# Fitting a minibinder to the C-terminal domain of NikR

A lone histidine stood out on the target's binding face, the only aromatic side chain on a stretch of β-sheet rich in valine, leucine and threonine. The target was the nickel-binding C-terminal domain of a NikR transcription factor protein from a Planctomycetota bacterium, and the binder was a helical protein of 81 residues. Every structure and binding outcome here was computed, not measured.

Target sequence: MRDSLVDEQWQDSESEVVGVVTVVYDHEQRELSHKLTHIQHHFSQAMVSTLHVHLDEHNCLETVVLKGRSGEIKRVAEQLISAKGVKHGKLVATTTGGSLA

Starting binder: GRSERDLIREAYELVARILRSGRFQREFARELRRRLRERRGRDDEEDILEIAADVLNELAARVVDRALEEAEEELRREARS

The two are predicted to dock like this:
């Protein structure tokens, strides 16, 4: 149900929405860290909040909060999820972010 | 009064503080343990990583939702004054 609601809310929207991207990755692969730094510089108006959690020696979680047009957020999520060393990734839209954009 | 842009910015700054807090990290750990117990030992590594990502996404999204709802309520309150 939540995935279906996200699809409806984000289709062809020009308004800003909020997405939460979480990836699981091996932190010894530096590509994700470089992408995160690049995104923070490139999206100077986006509120990027990150949370880093070590699960074990080879598995870290990184959560990124993004604000922007849905197409831009999807592209950023795809870049993060496809980064070398990423084992799992997920983008979730918030249920209230669109009403404030 | 404060502009809508200012209230939204303050809400995102609050989100960042909450997500980095020890309380949030403890809540994540507690919820992750609870979900793993519900699966009754069906735990390969990939399933555990997916569950952890789901829990973190859901908790972070709730933090974002609450902060934005508070900003929206504040905006309505200021519009009446």

The binder's third helix lay across the sheet, running from the target's N59 and that histidine, H88, to T96 and L100. Its first two helices added hydrophobic contacts alongside. Each step was compared with the parent, the best design up to that point.

## Step 1: E45V

Given E45V, the variant was expected to fall far short of the parent in binding. In helix 3, E45 had hydrogen-bonded to the target's N59, despite the like charge of target D56 nearby. Valine cannot make that side-chain bond, which may explain why no reliable complex emerged.

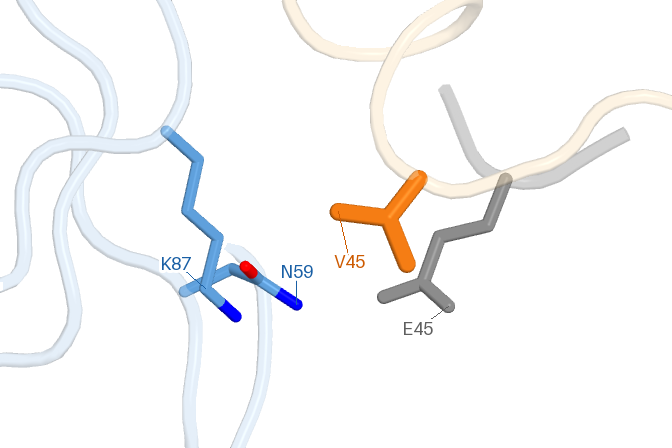
E45V overlaid on the parent's pose near target N59 and K87, with the old side chain gray, the new one orange and target residues blue. In every panel, a dashed line is a polar contact in that particular model; the text counts only contacts that most of the models share.

## Step 2: I8M and V64I

Once I8M and V64I were introduced, the predicted interaction weakened. M8, in helix 1, still touched the target's L100. I64, in helix 3, kept target V18 and V65 but lost T94, while the binder's L68 and E69 lost L100 and T96. Either replacement could have loosened this end.

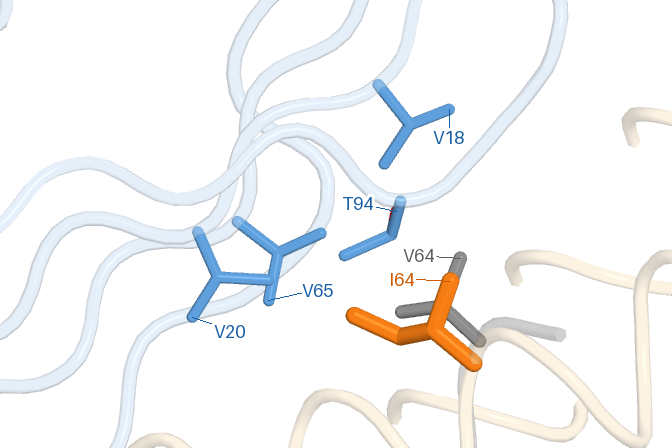
V64I beside target V18, V20, V65 and T94.

## Step 3: A52R

Introducing A52R sharply lowered the predicted affinity. A52, in helix 3, had only grazed the target's L55 and L61. The variant had no dependable pose, perhaps because a long, charged side chain fits poorly beside two leucines.

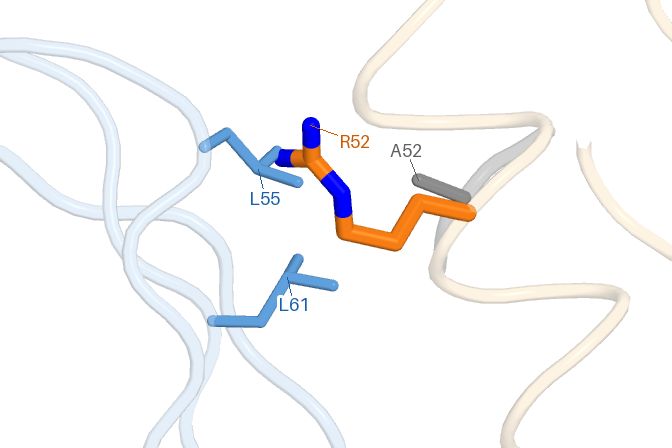
A52R overlaid on the parent's pose beside target L55 and L61.

## Step 4: N57E

With N57E in place, modelled binding was far worse than the parent's. Midway along helix 3, N57 had hydrogen-bonded to the target's T22 and the backbone of K90, and rested against V92. Glutamate is longer, charged and unable to donate a hydrogen bond, any of which might explain why the binder found no clear placement.

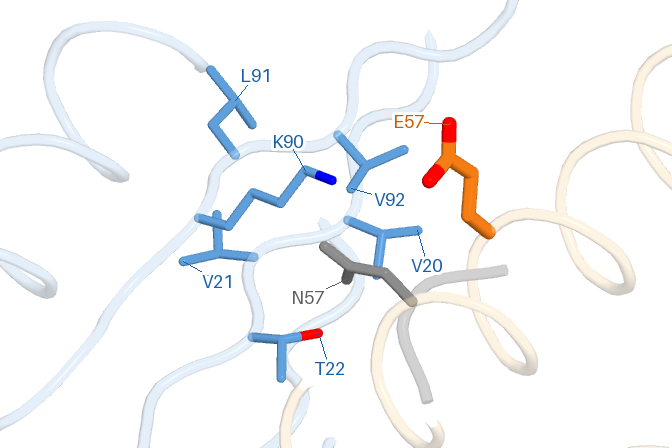
N57E among target V20, T22, K90 and V92.

## Step 5: L49Y

Given L49Y, the variant was expected to bind less well than the parent. L49, in helix 3, had nestled against the target's V24 and N59. The pose became uncertain, possibly because a rigid ring could not occupy the same space.

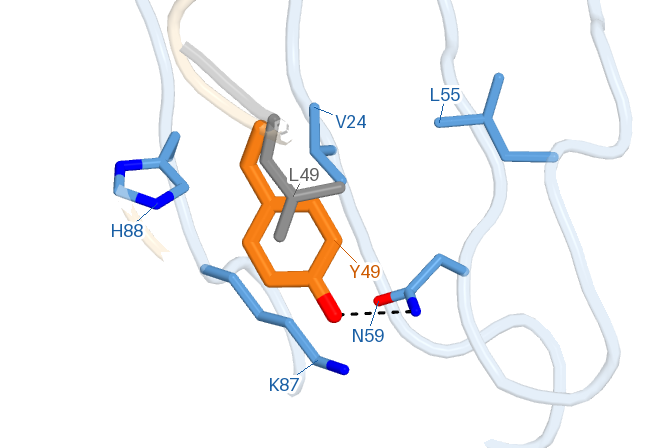
L49Y near target V24, L55, N59 and H88.

## Step 6: E50Q and E58D

Once E50Q and E58D entered helix 3, the computed interaction weakened greatly. E50 had leaned on the target's H88, while E58 had no lasting partner. Losing the charge beside H88 may have mattered, as may aspartate's poorer helix propensity, but no trustworthy pose was available to interpret.

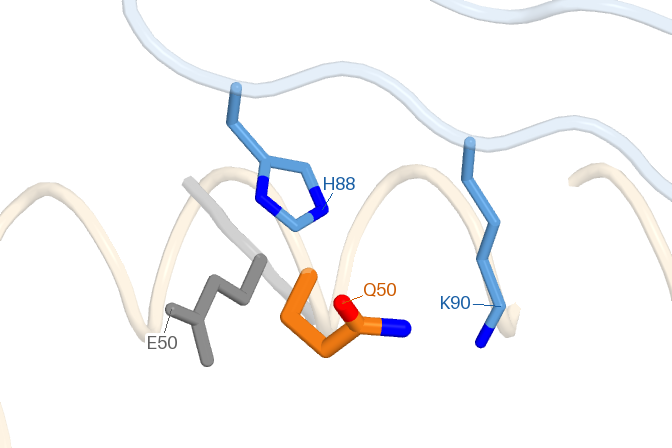
E50Q overlaid on the parent's pose near target H88 and K90.

## Step 7: N57T

Introducing N57T raised the predicted affinity. Threonine kept the hydrogen bond to the target's T22 and the contact with V92, and traded the bond to K90's backbone for packing against V20. Unlike glutamate, it offered a compact, neutral side chain whose hydroxyl and methyl probably suited this mixed patch. Although binder L56 lost T22 and E69 lost T96, this variant became the parent.

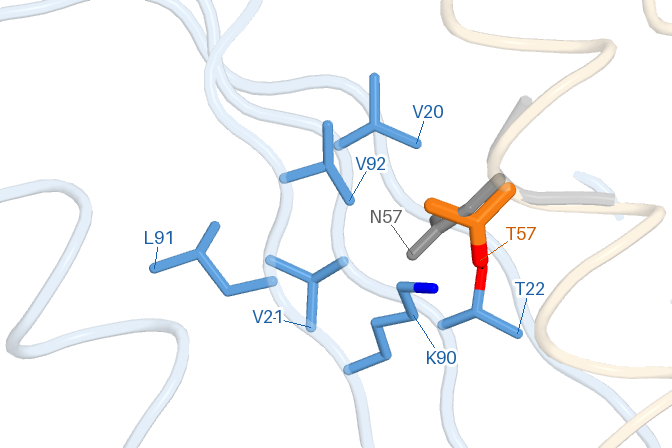
N57T among target V20, T22, K90 and V92.

## Step 8: L49M and D54T

With L49M and D54T in place, the target was predicted to be engaged far less well. M49 kept target V24 and N59 and reached L55 too. Further along helix 3, however, D54's salt bridge to target K90 gave way to a faint touch from threonine. That loss was a plausible cause, though not an isolated one.

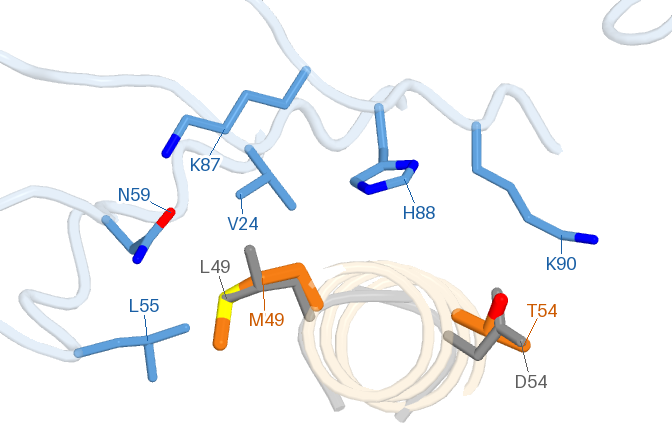
L49M and D54T near target V24, L55, N59 and K90.

## Step 9: E45L and E50R

Given E45L and E50R, the variant was expected to trail the parent. Leucine escaped the like charge of target D56 but gave up the hydrogen bond to N59, a bond valine could not have made either. R50 still lay against target H88, with its charge reversed. Either change could have been responsible.

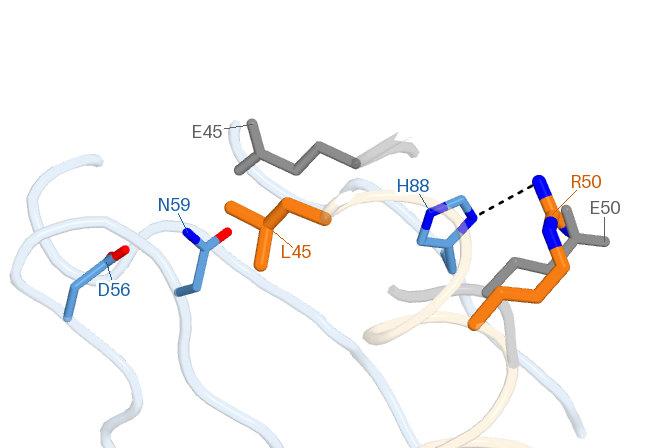
E45L and E50R near target D56, N59 and H88.

## Step 10: L49V and A61I

Once L49V and A61I were introduced, the modelled interaction weakened markedly. V49 kept the target's V24 but exchanged N59 for H88. In helix 3, A61 had skimmed target V20 and T94, whereas I61 pressed on V92. Binder Q25 and A52 gained contacts with L51 and L61, but T57 lost V20, suggesting the helix had settled differently.

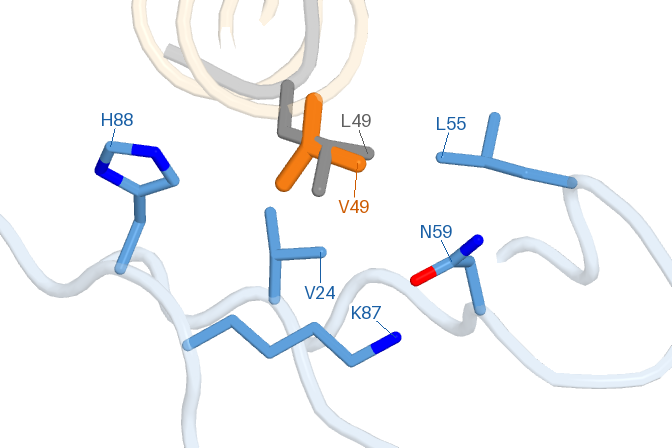
L49V near target V24, N59 and H88.

## Step 11: V64W and D65S

Introducing V64W and D65S greatly reduced the predicted affinity, leaving no credible pose. In the parent, V64 had sat against the target's V18 and V65, and its neighbor D65 had hydrogen-bonded to T96. Tryptophan may have been too bulky, and serine may have been too short to keep that bond.

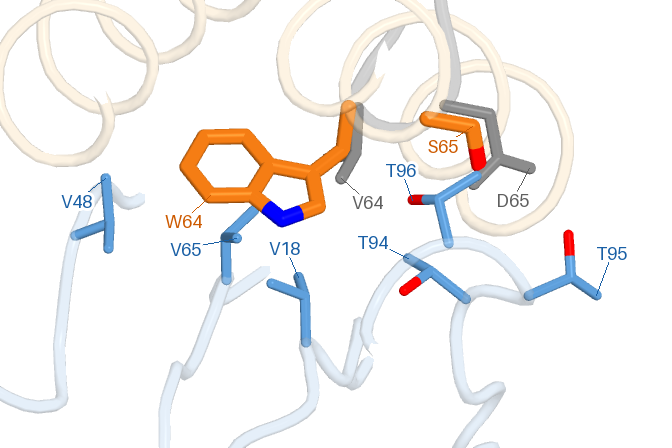
V64W and D65S near target V18, V65, T94 and T96.

## Step 12: E4Q and A52Q

With E4Q and A52Q in place, predicted binding was much poorer than the parent's. In helix 1, Q4 turned a passing contact with target L100 into a hydrogen bond to its backbone, and Q52 packed against target L55. These gains did not explain the outcome, although position 52 had again received a long polar side chain beside leucine.

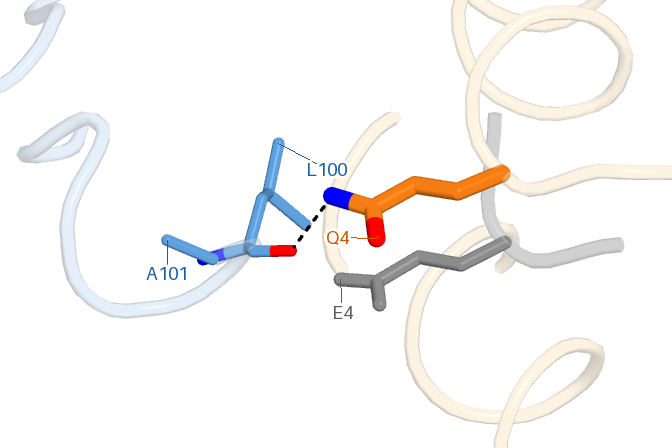
E4Q near target L100 and A101.

## Step 13: A16Y

Given A16Y, the variant was expected to bind far more weakly than the parent. A16, in helix 1, had brushed the target's V48 and S49, and tyrosine made fuller contact with S49. That alone did not explain the drop, though the ring may have crowded the interface.

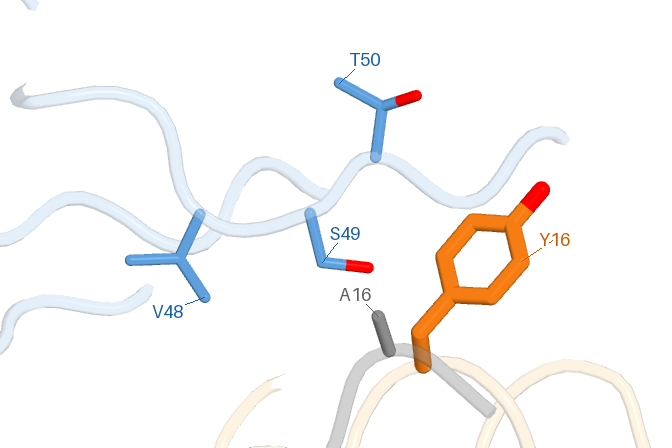
A16Y beside target V48, S49 and T50.

## Step 14: I8L and D54Q

Once I8L and D54Q were introduced, the computed interaction weakened substantially. L8 still met the target's L100, and binder L56 and L68 picked up T22 and V18. Neutral Q54, however, scarcely reached K90. As with D54T, the missing salt bridge was a likely contributor, again alongside a second replacement.

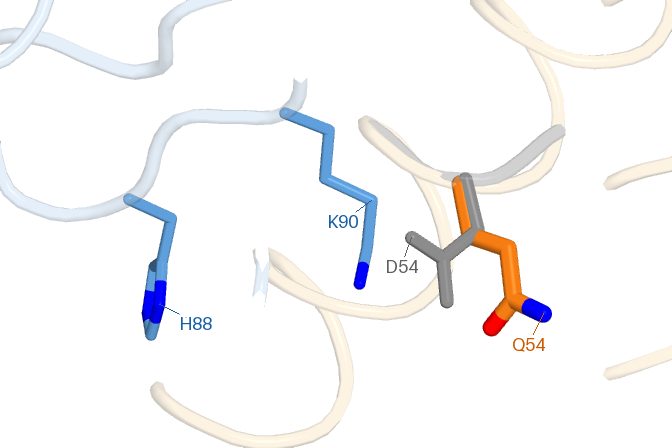
D54Q near target H88 and K90.

## Step 15: D65A and E74M

Introducing D65A and E74M lowered the predicted affinity considerably. Alanine lost the hydrogen bond to target T96, and a new bond from binder R20 to the backbone of target T50 did not compensate. Position 74, in helix 3, made no steady contact before or after, so D65A seemed the likelier cause.

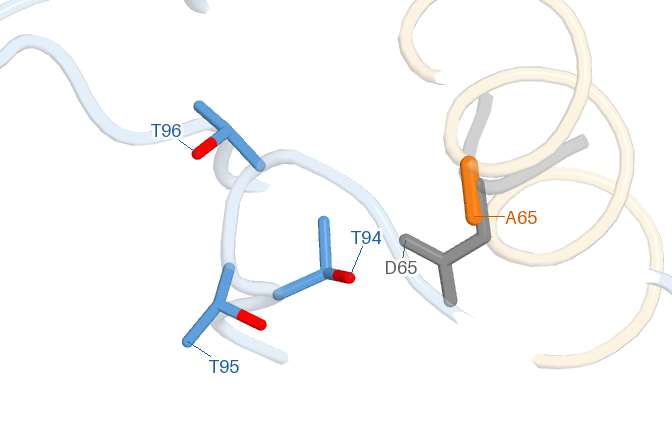
D65A beside target T94, T95 and T96.

## Step 16: E46D and A53V

With E46D and A53V in helix 3, the target was predicted to be engaged better than by the parent. E46 had lacked a steady partner, but the shorter D46 lay against target H88 and formed hydrogen bonds with it, including through the backbone. A53 had hovered near target T22, V24, L61 and H88; V53 packed against T22, V24 and G89, apparently filling spare room. Binder L56 also regained T22. Neither replacement could claim the credit alone, and both joined N57T in the new parent.

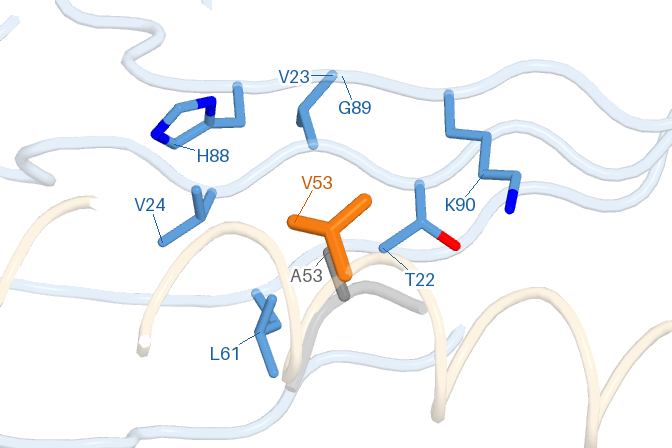
A53V among target T22, V24, L61, H88 and G89.

## Step 17: D65R

Given D65R, the variant was expected to fall short of the parent. There, D65 had packed against the target's T94 and T95 and hydrogen-bonded to T95 and the backbone of T95 and T96. Arginine only brushed T94, and binder V64 lost that residue, although V53 gained H88 and K90. Together with the serine and alanine variants, this suggested that the segment favored a carboxylate to accept hydrogen bonds.

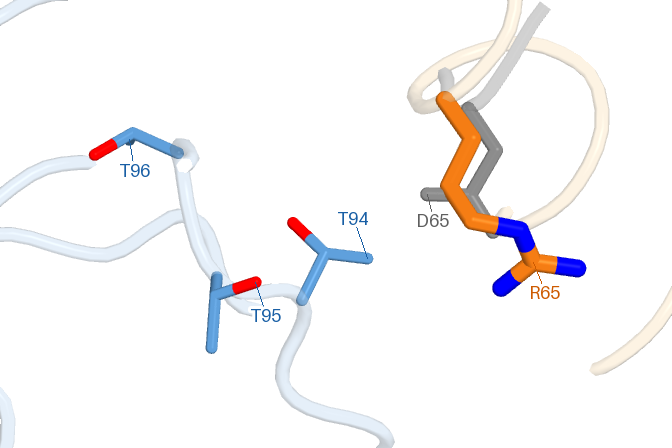
D65R beside target T94, T95 and T96.

## The resulting design

The best design overall came from step 16 and carried E46D, A53V and N57T. Its interface was modelled confidently, and its predicted binding was far better than the starting design's.

Final binder: GRSERDLIREAYELVARILRSGRFQREFARELRRRLRERRGRDDEDDILEIAVDVLTELAARVVDRALEEAEEELRREARS

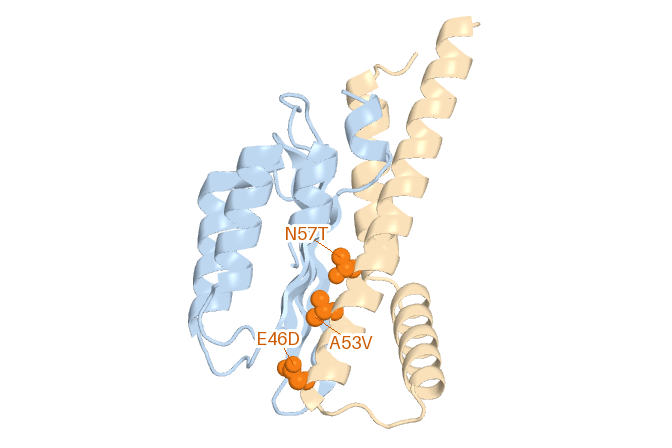
The final complex, with the target pale blue, the binder pale orange and side chains changed from the start as orange spheres.

## What this target wants

The predictions favored compact side chains where helix 3 crossed the sheet. Binder T57 offered a hydroxyl to target T22 and packing to V20 and V92, with V53 against T22, V24 and G89. Binder L49, L56 and V64 extended this hydrophobic stripe, supported by I8, Y12, F24, F28 and L68.

Around it, the predictions favored acidic binder residues with specific target partners: E45 with N59, D46 and E50 with H88, D54 with K90, and D65 with T95 and T96. The evidence for positions 46, 50, 53 and 54 came only from paired replacements.

The predictions disfavored removing those carboxylates, placing glutamate at binder position 57, or putting large side chains at 16, 49, 52 and possibly 64. Extra contacts often accompanied weaker predicted binding, and the target seemed to favor modest changes in size that preserved the polar partnerships.